# Fitting a helical minibinder to an anti-sigma factor antagonist

The chemical problem at this site is how to cover a greasy patch bordered by polar and charged groups. Leucine, valine, isoleucine and alanine lie close to serine, aspartate, glutamate and arginine, so a binder has to bury hydrocarbon without stranding a hydroxyl or a charge.

The target was an anti-sigma factor antagonist from a Planctomycetota bacterium, possibly a single domain of it: MRKFELKTQIVQKTLCARLSSDVDSGNAVILRSELAKAIQNGPPVVLLDLADVRKMDSAGIAVLVEMHDRLKQEGRQMGLINTPETVRGLLELLGVFEIYADMETGLKATKKLQANWQRLHDPTKPVE

The starting design was a 63-residue minibinder with two helices: MSPEKKEILEQFEKFYEELQEELREAKERGDPELAEILETFLRRLSRAWRRFQEKAEEEEREE

Computed backbone of the complex, before any changes:
């Protein structure tokens, strides 16, 4: 049960990545590696699904912040969905992430961002 | 200060302390990759915490 997995799928041209276990200092570096691979060559919007995460240490959150910053520098976005109550207030206070209640809400919010990204057709912004 | 903001501030402080402890442990263990990740996040967190504290002080008005 403590084994880390990152389950990914494309939904409405958005990368949906679910963390299948808790994250702590013991697997944070592995999470970093798996997330970096998952977002490589991916869509401009990434939604992280935290429904299966019961506990996330500061190490796990630090990795998510790093991935958010990396995406933002590429003109992309990371959002969080199904955020557990135990960490939701803190994540909102950090002000780093776009936090949505669920996948439906996150997908709606990302349609505008994806359209704007495509419209800005910039050599520094990958398409497809 | 509102009860909701007070609870969030307490959670922030606890998380901040946890982060500092994890950083200390990573350095002691000789895990430089984790230590770098935690230090970078600590800098961002310190900035956000200072901003939140300033806002909370602003709301603690006494007429």
């Amino acid at each position: 049960m403590r084994k880390f997995e990152l389950k990914t799928q494309i939904v409405q041209k958005t990368l949906c990545a679910r963390l299948s276990s808790d994250v702590d200092s013991g697997n944070a570096v592995i999470l970093r590696s798996e997330l970096a691979k998952a977002i490589q060559n991916g869509p401009p919007v990434v939604l992280l699904d935290l429904a299966d995460v019961r506990k996330m240490d500061s190490a796990g959150i630090a990795v998510l912040v790093e991935m958010h910053d990396r995406l933002k520098q590429e003109g992309r976005q990371m959002g969080l969905i199904n955020t557990p109550e135990t960490v939701r207030g803190l994540l909102e206070l950090l002000g780093v992430f776009e936090i949505y209640a669920d996948m439906e809400t996150g997908l709606k919010a990302t349609k505008k961002l994806q359209a704007n990204w495509q419209r800005l057709h910039d050599p520094t912004k990958p398409v497809e | 200060m509102s009860p909701e903001k007070k609870e969030i501030l307490e959670q922030f402080e606890k998380f901040y302390e946890e982060l500092q402890e994890e950083l200390r442990e990573a350095k002691e263990r000789g895990d430089p990759e984790l230590a770098e990740i935690l230090e970078t996040f600590l800098r961002r967190l310190s900035r956000a915490w200072r901003r939140f504290q300033e806002k909370a002080e602003e709301e603690e008005r006494e007429e």

All structures and binding effects here came from a prediction model, not from laboratory tests. Substitutions always refer to the binder, and each variant was made from and compared with the parent sequence, meaning the best design up to that point.

## 1. E21R, E22Q, I37F and R50Q

In terms of binding the target, E21R, E22Q, I37F and R50Q presumably made the binder inferior to the parent sequence, which was kept. No reliable pose emerged, so only the old contacts offered clues. On the first helix, E22 had hydrogen-bonded to target S58 and the backbone of A59. On the second, I37 had rested against target R32 and A62, where a phenyl ring may have been too bulky. The other positions had no steady contact.

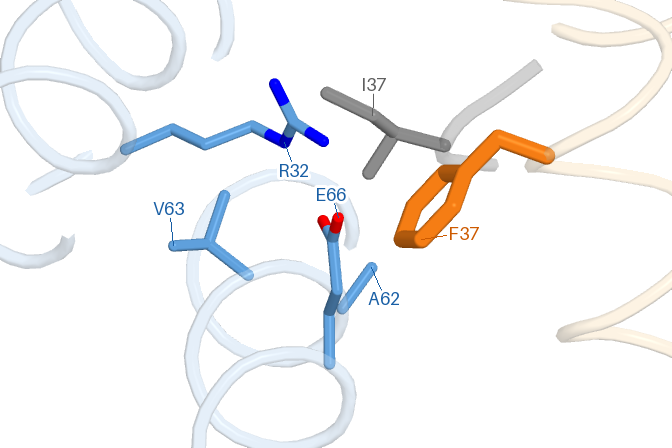
I37F beside target R32, A62, V63 and E66, with the old side chain gray, the new one orange and target residues blue. Throughout, dashed lines are the polar contacts of just the one model drawn; a bond that most other predictions lack is treated as absent in the text.

## 2. A48M

Against the target, A48M made for a better binder in the prediction. The alanine on the second helix had made no lasting contact, whereas methionine reached target L94 and V96. Its long, flexible, nonpolar side chain probably covered hydrophobic surface that a methyl group could not reach. As the only substitution it earned the credit, and it was carried forward.

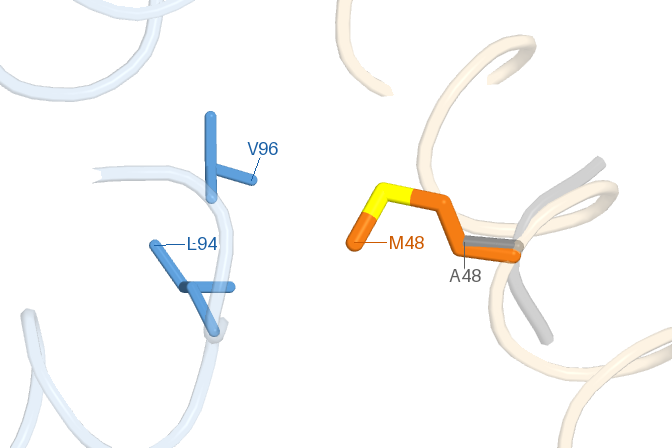
A48M with target L94 and V96, the old binder laid onto the new pose.

## 3. L19F, D31P, F41Y and M48F

The variant with L19F, D31P, F41Y and M48F was predicted to engage the target far less strongly than the parent sequence, and was dropped. It had no trustworthy pose. F41 had lain against target I61, A62, V65 and L94, a nonpolar setting that might penalize a hydroxyl, and M48F swapped a pliable chain for a rigid ring. L19 and the loop residue D31 had only grazed the target.

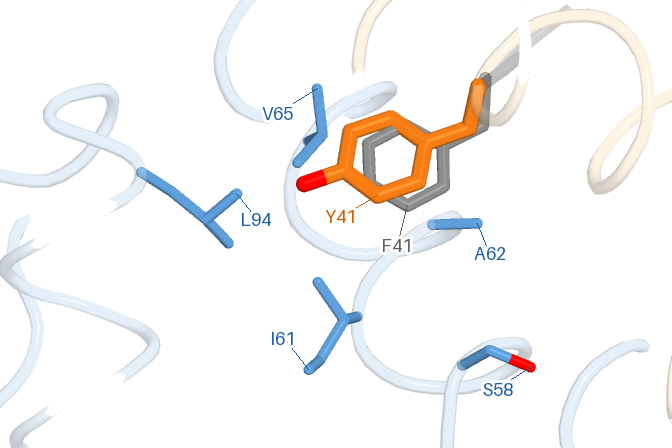
F41Y among target S58, I61, A62, V65 and L94.

## 4. Q11L, E22P, E36D and L38V

Grafting Q11L, E22P, E36D and L38V onto the parent sequence loosened its modelled grip, so none was kept. L11 gained packing against target L90 and L93, and D36 formed a salt bridge with target R32, although near the like charge of E66. However, P22 lost the hydrogen bonds to target S58 and A59, and the shorter V38 no longer reached A59. Binder E18 picked up a bond to that serine, but the losses apparently outweighed the gains.

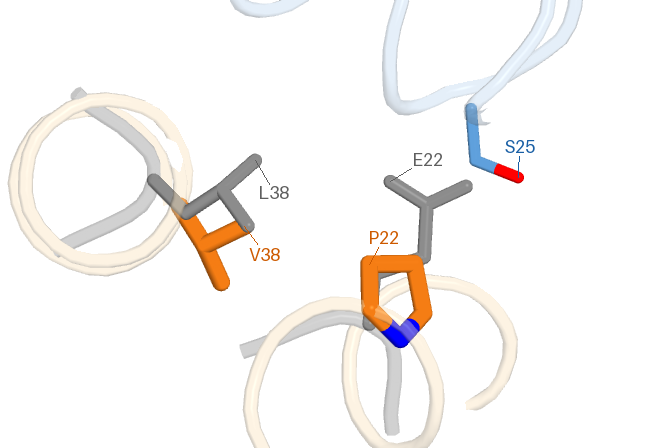
E22P and L38V with target S25, the old binder laid onto the new pose.

## 5. I8K, Q11M, L19I and I37L

When I8K, Q11M, L19I and I37L went into the binder, predicted affinity rose, and this became the parent sequence. On the first helix, M11 and I19 turned glancing contacts into packing against target L93 and S58, respectively. K8 still lay against L93, presumably through its methylenes, and L37 kept the isoleucine's partners, target R32, A62 and V63. Closer packing along the first helix may have helped, even though binder F41 lost target L94.

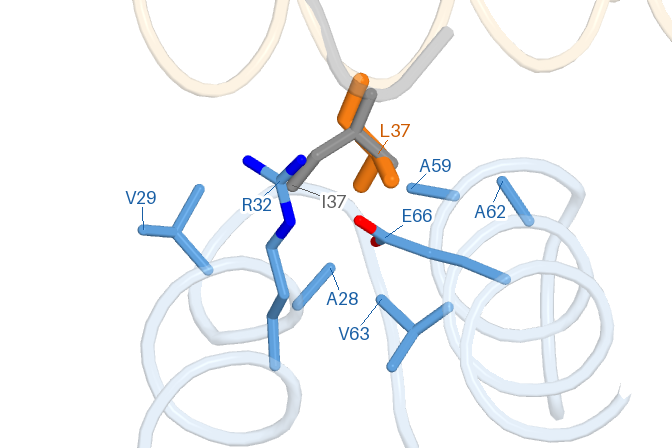
I37L among target A28, V29, R32, A59, A62, V63 and E66.

## 6. F15Y, E22L, F41Y and M48F

With F15Y, E22L, F41Y and M48F, binding was expected to decrease relative to the parent sequence, which stayed. F15 had touched target S58, I61, L90 and L94, but tyrosine held only L90. Y41 traded target V65 for S58, F48 traded target V96 for L93, and L22 packed against S58 in place of an acid. The added hydroxyls may have suited this largely nonpolar surface poorly, though neither was tested alone.

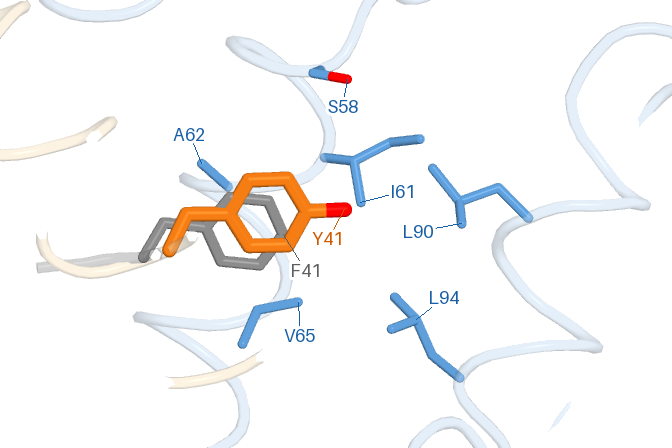
F41Y with target S58, I61, A62, V65, L90 and L94.

## 7. R29E, T40R and E62R

For binding, R29E, T40R and E62R presumably left the design on par with the parent sequence, and were not adopted. Unlike threonine, R40 on the second helix reached the target, forming a salt bridge with E66 but also approaching R32. Attraction and repulsion may have cancelled. Binder position 29 lost a faint touch on target S25, and position 62 stayed clear of the interface.

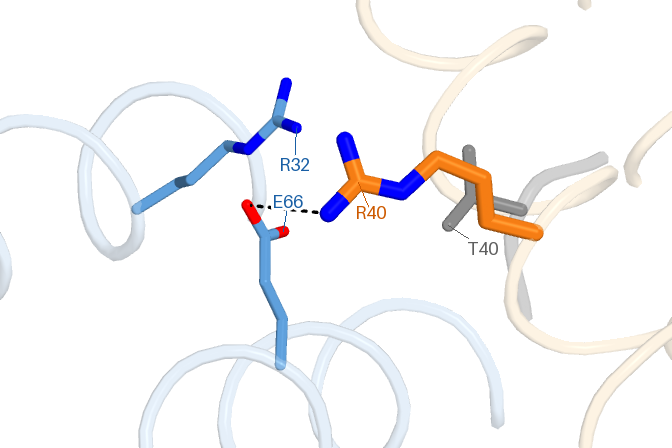
T40R with target R32 and E66.

## 8. E39A, T40R and K55R

Against the target, E39A, T40R and K55R made for an essentially unchanged binder in the model, so the parent sequence stood. R40 again had both target E66 and R32 as neighbours. Binder positions 39 and 55 made no steady contact before or after.

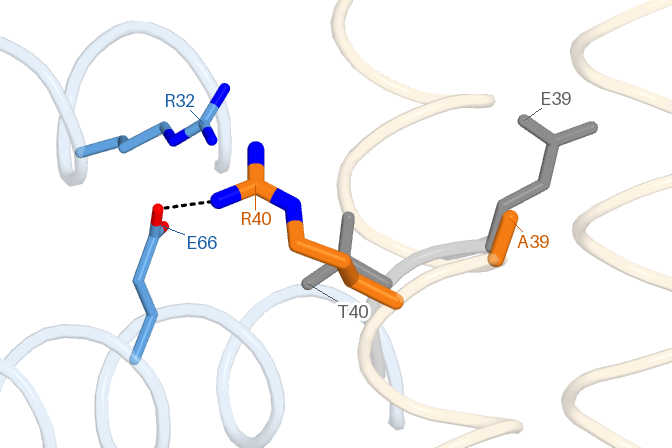
T40R and E39A with target R32 and E66.

## 9. T40R

The T40R variant was computed to engage the target about as strongly as the parent sequence, and was set aside. This isolated the arginine, with the same bridge to target E66 and the same proximity to R32. An exposed salt bridge competes with water and often adds little, especially beside a like charge.

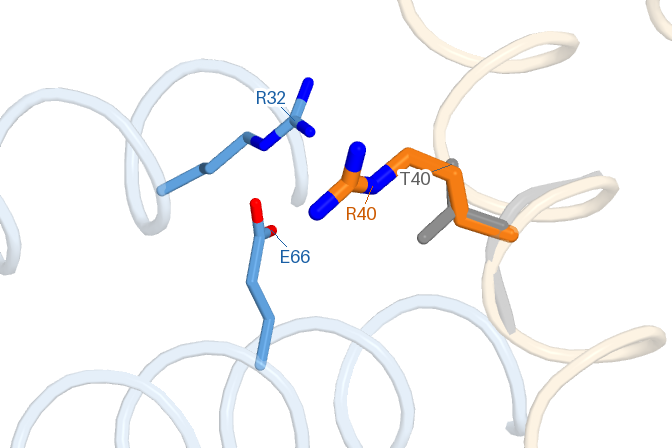
T40R alone, with target R32 and E66.

## 10. E10R, E28A, T40R and R43P

Adding E10R, E28A, T40R and R43P improved the predicted grip, and all were carried forward. The contacts did not explain why. Binder positions 10, 28 and 43 had no steady target partner, and R40 sat near target R32 without its salt bridge. Elsewhere, E18 gained a hydrogen bond to target S58 and F41 lost target I61. Proline usually strains a helix, so I would not generalize from P43.

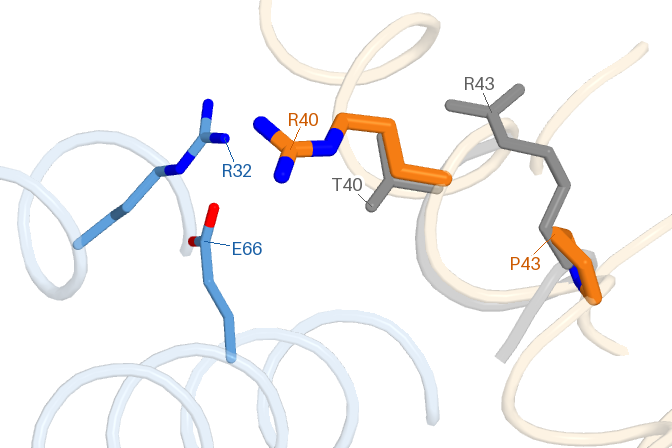
T40R and R43P with target R32 and E66.

## 11. F12I, F15Y, L34F and E36Y

With F12I, F15Y, L34F and E36Y in the binder, predicted affinity fell sharply, and the variant was discarded. I12 kept target L93 but lost L94, while Y15 again retained only L90. Y36 gave up the glutamate's salt bridge to target R32. F34 spread from target S25 onto A28, V29 and A59, but that evidently could not make up for the losses.

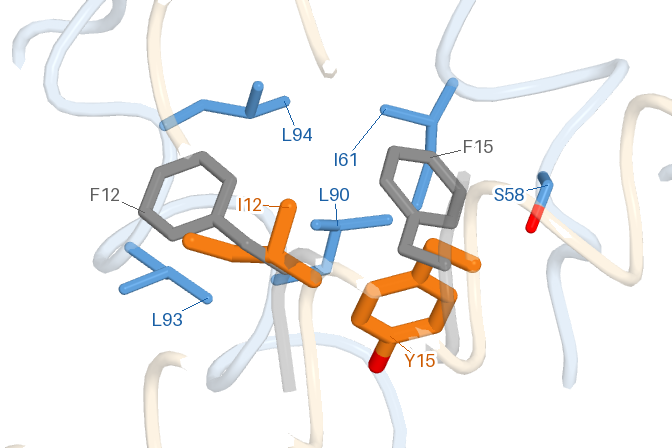
F15Y and F12I with target S58, I61, L90, L93 and L94.

## 12. S2T

Once S2T was introduced, binding was expected to stay level with the parent sequence, which was retained. Neither small hydroxyl side chain made a steady target contact from this position at the binder's N-terminus.

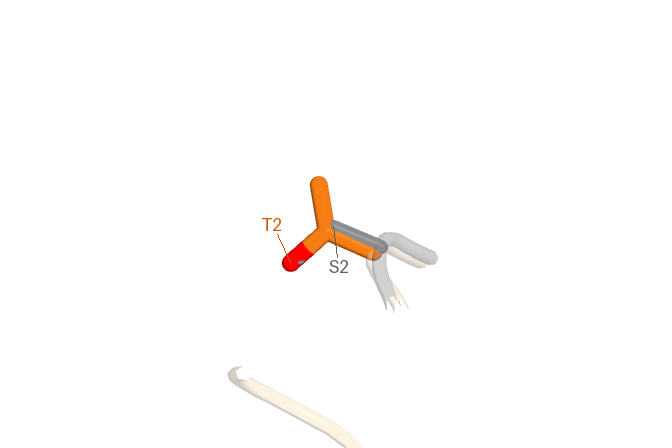
S2T, with no target residue close enough to be drawn.

## 13. F15L, R47E and W49F

In binding terms, F15L, R47E and W49F presumably made the design about equal to the parent sequence, and were not taken up. L15 kept target S58 and L90 but lost I61 and L94. Meanwhile binder F41 regained target I61, M48 reached target V65, and E22 replaced E18 as the hydrogen-bond partner of S58. That repacking may have offset the smaller side chain. Binder positions 47 and 49 stayed off the interface.

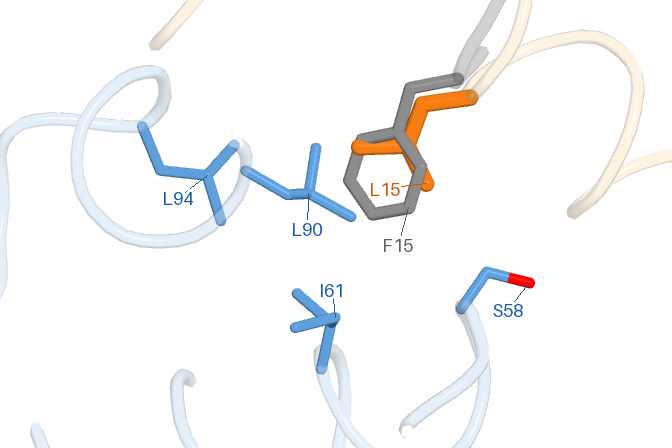
F15L with target S58, I61, L90 and L94.

## 14. D31N

D31N made for a binder of much the same predicted strength, and the parent sequence remained. Swapping an acid for an amide removed a charge in the connecting loop, where neither residue had a lasting target contact.

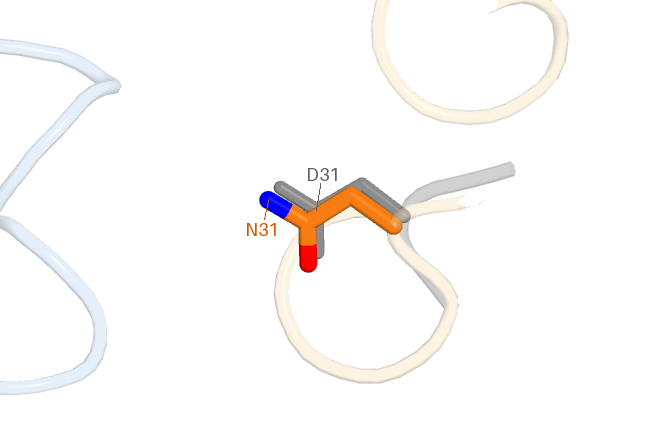
D31N, with no target residue near enough to show.

## 15. M11I, F15Y and R29V

The M11I, F15Y and R29V variant engaged the modelled target less strongly than the parent sequence, and was rejected. I11 still packed on target L93, and binder position 29 lost only a marginal touch on target S25. Y15 kept target S58, I61 and L90 this time, but not L94. Tyrosine here had repeatedly accompanied a predicted decline, which suggested a poor fit without isolating it.

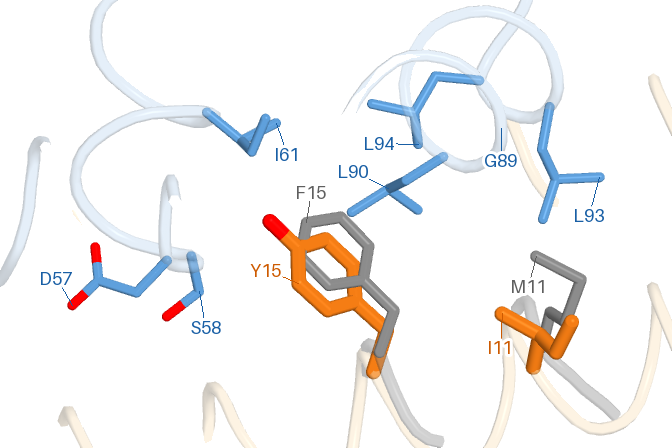
F15Y and M11I with target D57, S58, I61, G89, L90, L93 and L94.

## 16. E36Y, L37Q, F41L and L45K

Grafting on E36Y, L37Q, F41L and L45K greatly loosened the predicted grip, so the parent sequence was kept. No dependable pose remained. On the second helix, E36 had paired with target R32, L37 had packed on R32, A62 and V63, F41 had covered A62 and V65, and L45 had brushed L94. Removing the acid, shrinking the ring and making nonpolar positions polar probably disrupted much of that face.

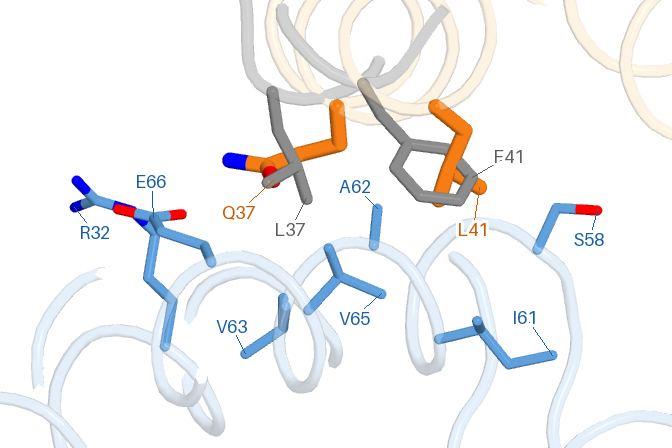
L37Q and F41L with target R32, S58, I61, A62, V63, V65 and E66.

## 17. K14A, F15L and E39A

When K14A, F15L and E39A were put in, computed affinity rose, giving a new parent sequence. L15 held target S58 and L90, with the same shifts as in variant 13: F41 onto target I61, M48 onto target V65 and E22 onto target S58. Since that variant had been level, these contacts did not account for the gain. Neither alanine made a steady target contact, though both may have stabilized their helices.

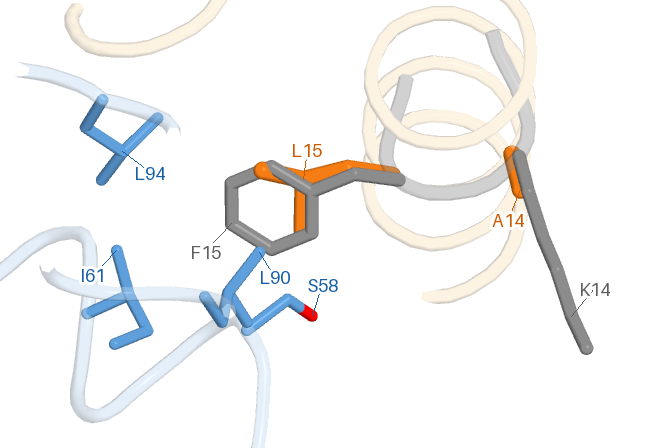
F15L and K14A with target S58, I61, L90 and L94.

## 18. F12V, E22S and L45I

With F12V, E22S and L45I, binding was expected to drop far below that of the parent sequence, which stayed. V12 lost target L94, and S22 only skimmed target S58 where glutamate had hydrogen-bonded. I45 grazed L94 as leucine had, while binder M48 lost target V65 and V96. The shorter side chains may have let the interface shift, although M11 and F52 gained contacts with target L90 and L93, respectively.

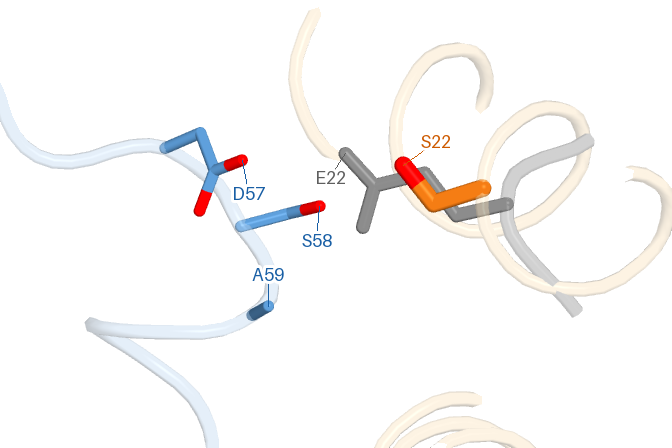
E22S with target D57, S58 and A59.

## What the predictions favor

Variant 17 was the best overall, with a confidently modelled interface and far better predicted binding than the start. It carried I8K, E10R, Q11M, K14A, F15L, L19I, E28A, I37L, E39A, T40R, R43P and A48M.

Its sequence was: MSPEKKEKLRMFEALYEEIQEELREAKARGDPELAELLARFLPRLSRMWRRFQEKAEEEEREE

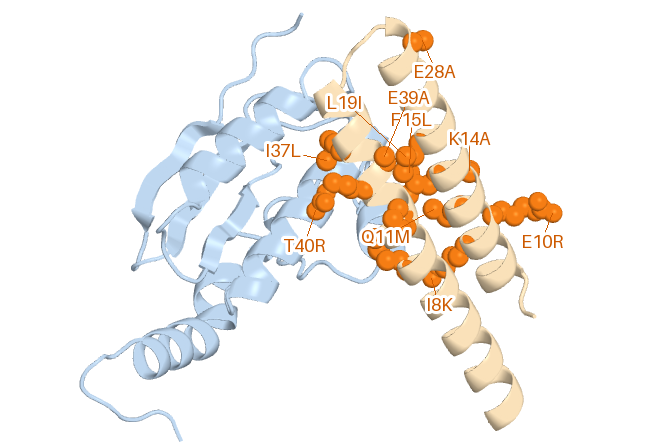
The final complex, with the target pale blue, the binder pale orange and side chains that differ from the start as orange spheres.

The predictions favored broad nonpolar coverage. On the binder's first helix, that meant M11 against target L93, a large ring at 12 against L93 and L94, leucine or phenylalanine at 15 against S58 and L90, and I19 against S58. On the second, it meant aliphatic side chains at 37 and 38 over target A62, V63 and A59, phenylalanine at 41 over I61, A62 and V65, and methionine at 48 reaching V65, L94 and V96. A48M was the only predicted gain traced to a single substitution.

At the polar border, the favored design kept E22 hydrogen-bonded to target S58 despite nearby D57, and paired E36 with target R32 and R44 with target D69. An extra salt bridge from position 40 brought no predicted benefit by itself.

The changes to avoid, all inferred from combined substitutions, were tyrosine at binder positions 15, 36 or 41, phenylalanine at 48, a smaller residue at 12, loss of E22, and polar side chains at 37 or 45.